# Tuning a nanobody against 8-oxo-dGTP diphosphatase

The target is 8-oxo-dGTP diphosphatase from Planctomycetota, a type of enzyme that breaks down oxidized nucleotides.

Target sequence: MSEKPLGIDVALALVHRRGRWLVARRPDHVHLGGVWEFPGGKCEPGERPQDAAIRELLEECGVQAQARYALPSFTYEYPERTVTITPVVCEWVAGDGEAHASEECRWVTLSQLRRLEMPAANAQVIAELQLYA

Starting nanobody: QVQLVESGGGLVQPGGSLRLSCAASRSISSFRIMGWYRQAPGKERESVASHFSDGRTVYADSVKGRFTISRDNAKNTVYLQMNSLKPEDTAVYYCTTYDSVTRRWSWGQGTQVTVSS

Computed backbone of the complex, before any changes:
Amino acid sequence: MSEKPLGIDVALALVHRRGRWLVARRPDHVHLGGVWEFPGGKCEPGERPQDAAIRELLEECGVQAQARYALPSFTYEYPERTVTITPVVCEWVAGDGEAHASEECRWVTLSQLRRLEMPAANAQVIAELQLYA
Amino acid sequence: QVQLVESGGGLVQPGGSLRLSCAASRSISSFRIMGWYRQAPGKERESVASHFSDGRTVYADSVKGRFTISRDNAKNTVYLQMNSLKPEDTAVYYCTTYDSVTRRWSWGQGTQVTVSS
């Protein structure tokens, strides 16, 4: 059994709306610019992943959603740090999606999602989502 | 469960201002997220402004520079200051909050804002 990682806790919001999922494209001029990702970010101290996903989603995309359940967490190692990622499946409540921190927000089908260029950690999340969807 | 009651809506001319208030039935200092949404006739609800417990704010692009959200924890009240109002701002405005204990959103009954000449 591996040791618990000493790193950053990240929550991702996997937001479902009428057969589509919300993704955001990173700004062209940043690291991994132009690739797509699920909304999300660091959990604050004492903040559960479900709550962090809801907060980050609203902050980044202006979307209100209801958390349904968390998928199993996993650790992903980037060159500069290790992160523990908790994907949170959410159902849409309100808001069409505005890009507050990204280049674009888009609602995509699962088939389209599999074809998007995404960071490796996000691609792992798609595989898990397909198992649970 | 928290009850939210909006007030301050009304009829105003283009270019005018209104201040919406949202009174909460219990302390708002415990809520990480409080915000305003709006719904125009025949349209879906859309986010207007959000205020996070760390003081950060987020605004819809259509209202940036014109609207300001704030909270007064001592009065258990969230405000939306709306300046330079346009006919496109006509909608029912709802106060919302996310309760992290129940993991549910709460909504008020809404207050009507009408911007017309």

The site includes a target helix bearing Asp51, Ile54, Arg55, Leu58 and Glu59, a strand running from Gln64 to Ala67, and neighboring loops. Numbering is sequential along each chain, with no antibody scheme. All structures and binding changes here are a computational model's predictions, not measurements.

## 1. V58I and Y59V

In the nanobody's CDR2, Val58 rests against the target's Glu59 and His100, while Tyr59 only grazes Glu98 and His100. This variant scores about level with the starting design, which stays in place. Ile58 adds contact with target Leu58, but the nanobody's Tyr37 loses its own contact there, so gains and losses may cancel.

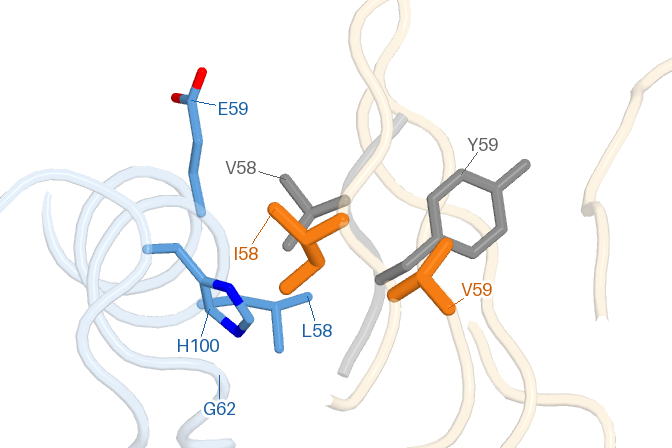
V58I and Y59V near target Leu58, Glu59 and His100, with old side chains gray, new ones orange and target residues blue. These views use one predicted model apiece and draw its polar contacts as dashes; the text goes by what most predictions agree on, which may be fewer bonds.

## 2. S50R and R56G

Ser50 of CDR2 brushes the target's Leu58, and Arg56 forms salt bridges with target Glu44 and Glu59. The pair is predicted to diminish binding sharply and is dropped. No reliable binding pose emerges. Arginine may be too bulky and charged beside a leucine, while glycine cannot form either salt bridge.

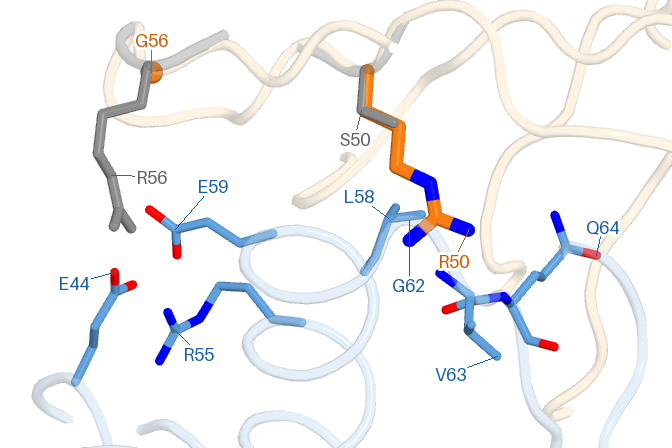
R56G and S50R, overlaid on the earlier design's pose, near target Glu44, Leu58 and Glu59.

## 3. Y98W and R103G

In CDR3, Tyr98 hydrogen-bonds to the target's Asp51 and lies against Ile54. Arg103 presses on target Arg48, a like charge, and has a backbone hydrogen bond to Gln66.

The variant scores above the start and becomes the best design so far. Trp98 keeps the Asp51 bond and Ile54 contact while reaching Gln66, and Gly103 keeps the backbone bond. A broader ring or relief of charge repulsion could explain the gain.

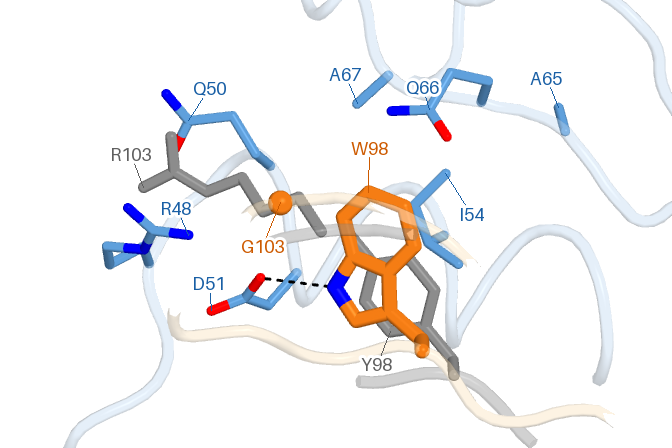
Y98W and R103G beside target Arg48, Asp51, Ile54 and Gln66.

## 4. S50L and W98L

The nanobody's Ser50 is in marginal contact with target Leu58, while Trp98 bonds to Asp51 and covers Ile54 and Gln66. With leucine at both positions, the design scores far below the best so far and is discarded. Its placement on the target is uncertain. Leucine lacks tryptophan's flat surface and hydrogen-bond donor, though crowding at position 50 could also contribute.

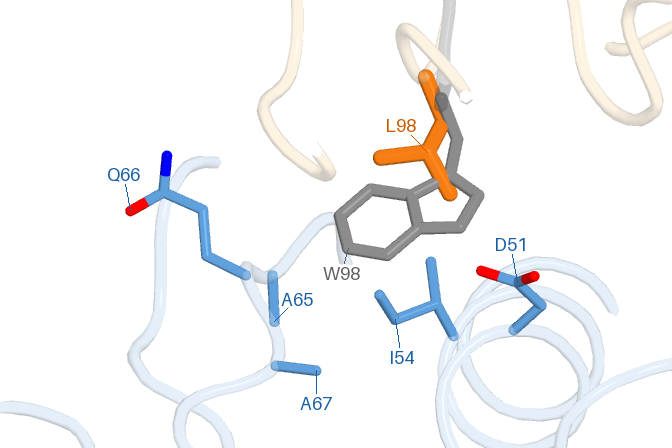
W98L near target Asp51, Ile54 and Gln66.

## 5. I33Y and R104S

Ile33 in CDR1 sits against Ile54, Arg55 and Leu58 of the target helix, and Arg104 in CDR3 skims Gln66. These replacements are predicted to diminish binding greatly, so neither is kept. The model finds no convincing pose. Ile33 has more contacts to lose, and a tyrosine ring may not fit its space.

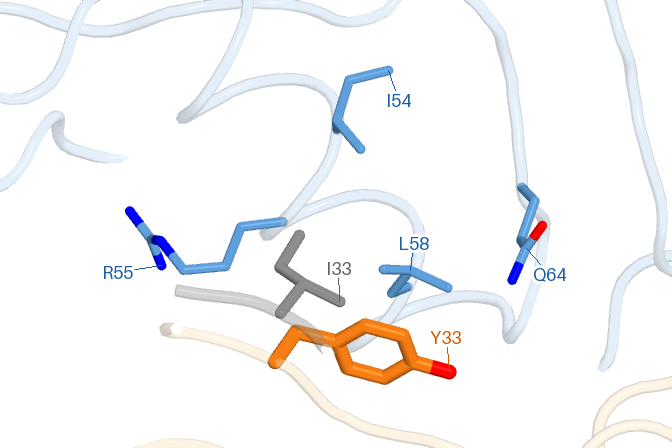
I33Y beside target Ile54, Arg55 and Leu58.

## 6. S50L and Y59P

Both CDR2 residues touch the target lightly, Ser50 at Leu58 and Tyr59 at Glu98 and His100. The variant scores well below the best design so far and is set aside.

Leu50 does settle against target Leu58, but Pro59 has no lasting contact, and the nanobody's Val58 and Asp61 lose packing against target Glu59 and Glu98, respectively. Proline may distort this strand, although Leu50, also present in variant 4, remains a suspect.

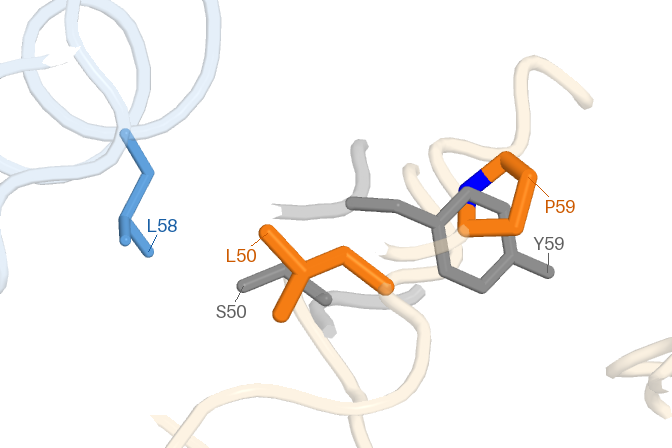
S50L and Y59P with target Leu58.

## 7. D54H and R56Y

Asp54 in CDR2 lies near the similarly charged target Glu44. Arg56 forms a salt bridge with target Glu59 while sitting close to Arg55. Replacing both is predicted to diminish binding, and the best design is unchanged.

His54 makes no consistent contact, and Tyr56 merely leans on Glu59. Losing the salt bridge probably costs more than removing the two repulsions saves.

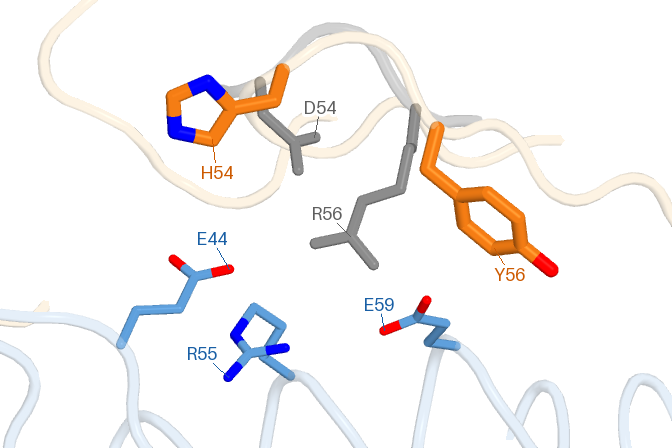
R56Y and D54H near target Glu44, Arg55 and Glu59.

## 8. R56K and R104H

The nanobody's Arg56 pairs with target Glu59 beside the positive Arg55, and Arg104 hardly reaches Gln66. This combination is predicted to boost binding, and both replacements join Trp98 and Gly103 in the best design so far.

Lys56 keeps the salt bridge without the close approach to Arg55. His104 both packs against Gln66 and hydrogen-bonds to it. Each change looks useful, but their contributions cannot be separated.

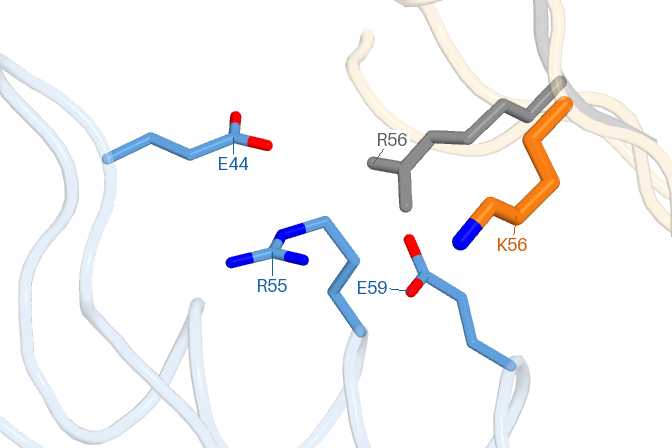
R56K beside target Glu44, Arg55 and Glu59.

## 9. F52Y and S100A

Phe52 in CDR2 lies across the target's Arg55, Leu58 and Glu59. Ser100 in CDR3 has a backbone hydrogen bond to target Arg48. The result scores below the best design so far and is not carried forward.

Ala100 preserves that bond. Tyr52 gains a hydrogen bond to the Glu59 backbone but loses Leu58, and framework Arg45 slips off target Ala94. Accommodating the hydroxyl may shift the nanobody slightly.

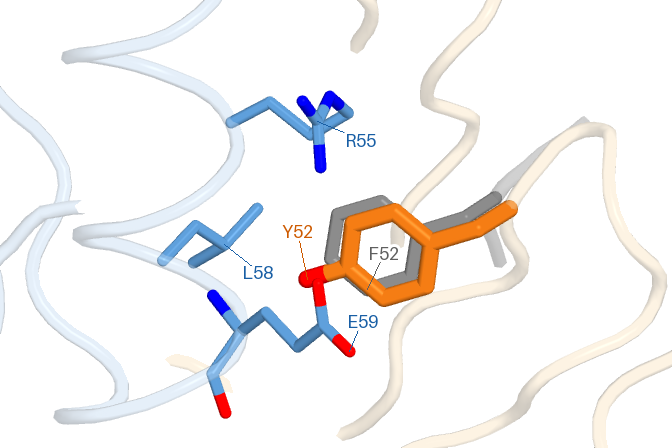
F52Y against target Arg55, Leu58 and Glu59.

## 10. F52Y and V58T

Here the nanobody's Phe52, on the target helix, changes together with Val58, which touches target Glu59 and His100. The pair is predicted to diminish binding and is left behind.

Tyr52 bonds to the Glu59 backbone and this time keeps Leu58, so losing that contact is no general explanation. Thr58 loses His100. Elsewhere, the nanobody's Arg45 loses target Ala94 and Gly95, and Ser50 loses Leu58, again suggesting a shifted fit.

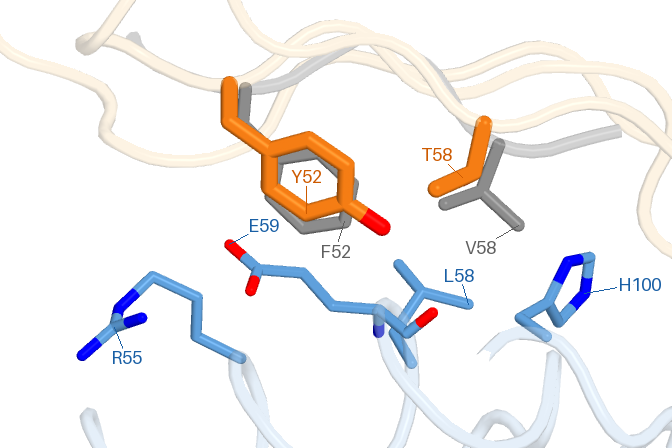
F52Y and V58T near target Arg55, Leu58, Glu59 and His100.

## 11. F52Y and V58Q

The same CDR2 positions change: Phe52, over target Arg55, Leu58 and Glu59, and Val58, against Glu59 and His100. This variant scores far below the best design so far and is rejected.

Both new residues hydrogen-bond to the Glu59 backbone, and Gln58 touches His100, but the nanobody's Arg45 and Ser50 lose the same contacts as before. Only position 58 differs from variant 10, so glutamine appears less suitable than threonine, perhaps because a long polar chain fits poorly where a compact, branched one sat.

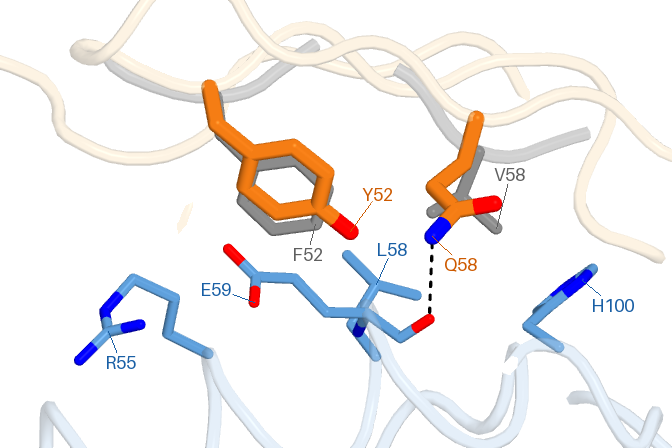
F52Y and V58Q near target Arg55, Leu58, Glu59 and His100.

## 12. D54S and W98Y

The nanobody's Asp54 sits near two target acids, Glu44 and Glu59. Trp98 bonds to target Asp51 and contacts Ile54, Gln66 and Ala67. Predicted binding is essentially unchanged, so the best design keeps Asp54 and Trp98.

Ser54 removes the repulsion without adding a stable contact. Tyr98 retains Asp51 and Ile54 but gives up the strand. Either both replacements are near neutral or they offset each other.

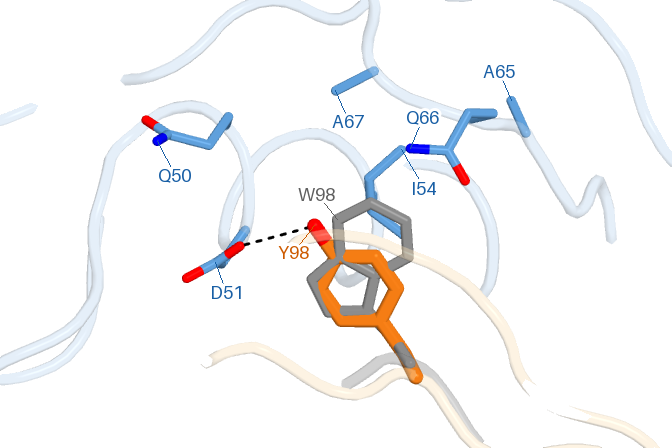
W98Y among target Asp51, Ile54, Gln66 and Ala67.

## 13. W98L and S100G

In CDR3, Trp98 spans the target's helix and strand, and Ser100 bonds through its backbone to target Arg48. A steep drop in binding is predicted, and the variant goes no further.

Leu98 only brushes Asp51 and Ile54, while Gly100 loses the Arg48 bond. As in variant 4, leucine seems a poor substitute for a hydrogen-bonding aromatic, though glycine may also loosen the loop.

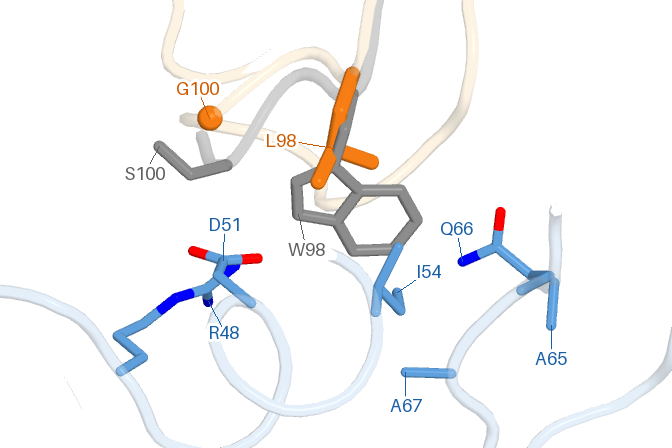
W98L and S100G near target Arg48, Asp51, Ile54 and Gln66.

## 14. I33E and Y59L

The nanobody's Ile33 now rests on target Ile54 and Arg55, with Tyr59 at the fringe near Glu98 and His100. The variant scores much lower than the best design so far, which stands.

Glu33 touches only target Leu58, forming no salt bridge with Arg55, and Leu59 stays peripheral. Placing a charge against a hydrophobic patch is the likelier problem.

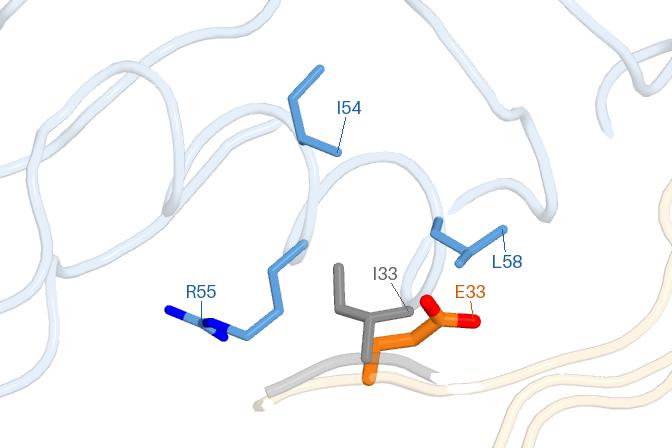
I33E beside target Ile54, Arg55 and Leu58.

## 15. H104T and W105S

His104 in CDR3 bonds to target Gln66. Its neighbor Trp105 packs against Ile54 and Gln64 and hydrogen-bonds to the Ala65 backbone. The replacements are predicted to diminish binding severely and are not retained.

No dependable pose is found. Serine cannot fill the space tryptophan leaves between helix and strand, which probably matters, and threonine may fall short of Gln66.

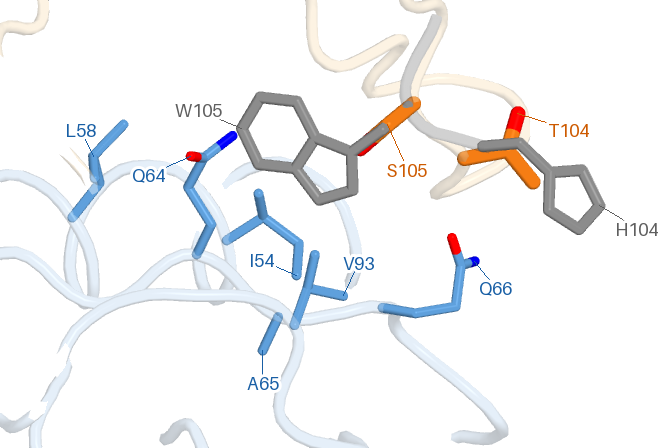
W105S and H104T, overlaid on the earlier design's pose, near target Ile54, Gln64, Ala65 and Gln66.

## 16. T57I and S100G

Thr57 in CDR2 has no persistent target contact, and Ser100 in CDR3 has its backbone bond to target Arg48. This variant scores far below the best design so far and is not adopted.

Ile57 stays off the target, Gly100 keeps the bond, and only framework Arg45's packing on target Ala94 disappears. The contacts do not explain so large a drop. Extra loop flexibility from glycine is one possibility.

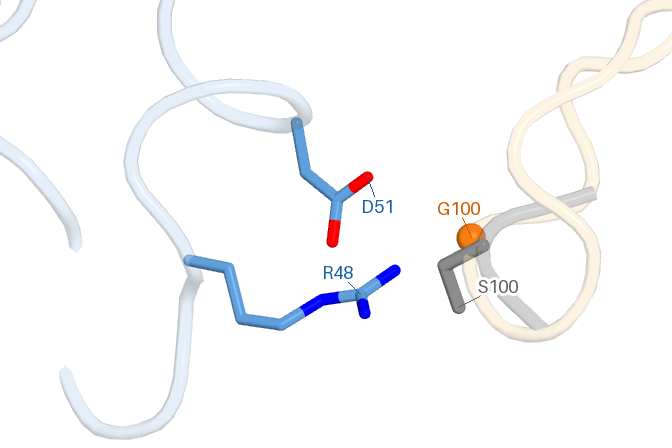
S100G near target Arg48 and Asp51.

## The resulting design

The overall best is variant 8, carrying R56K, Y98W, R103G and R104H. It scores far above the start, and its interface is predicted with confidence.

Final nanobody: QVQLVESGGGLVQPGGSLRLSCAASRSISSFRIMGWYRQAPGKERESVASHFSDGKTVYADSVKGRFTISRDNAKNTVYLQMNSLKPEDTAVYYCTTWDSVTGHWSWGQGTQVTVSS

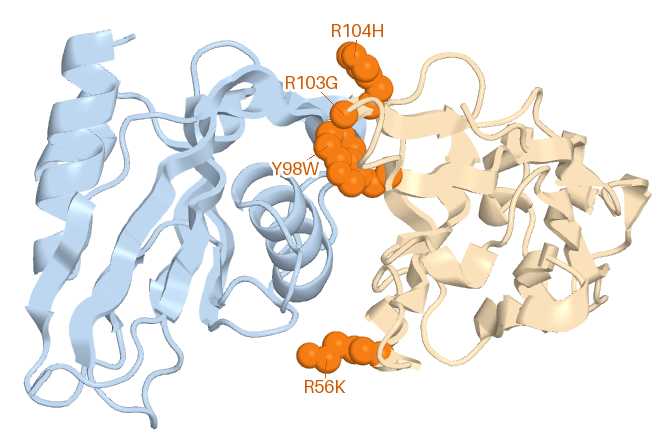
The whole final complex, with the target pale blue, the nanobody pale orange and side chains that differ from the start as orange spheres.

## What this target wants from a binder

The predictions favor hydrophobic coverage of the target helix around Ile54, Arg55 and Leu58, supplied by the nanobody's Ile33, Phe52 and Trp105. Nanobody position 98 suits an aromatic that can hydrogen-bond to target Asp51, either tryptophan or tyrosine.

Around that core, they favor lysine at nanobody position 56 to pair with target Glu59, histidine at 104 to engage Gln66, glycine at 103 in place of a positive charge near Arg48, and valine or isoleucine at 58. The nanobody's Arg32, Glu44 and Arg45 add polar contacts at the edges, but are never varied.

Since replacements come in pairs, the cautions are inferences. On the nanobody, the predictions argue against bulk at 50, tyrosine or glutamate at 33, tyrosine at 52, an uncharged 56, polar residues at 58, proline at 59, leucine at 98, glycine at 100 and a small residue at 105. An extra hydrogen bond does not appear to pay when the surrounding fit suffers.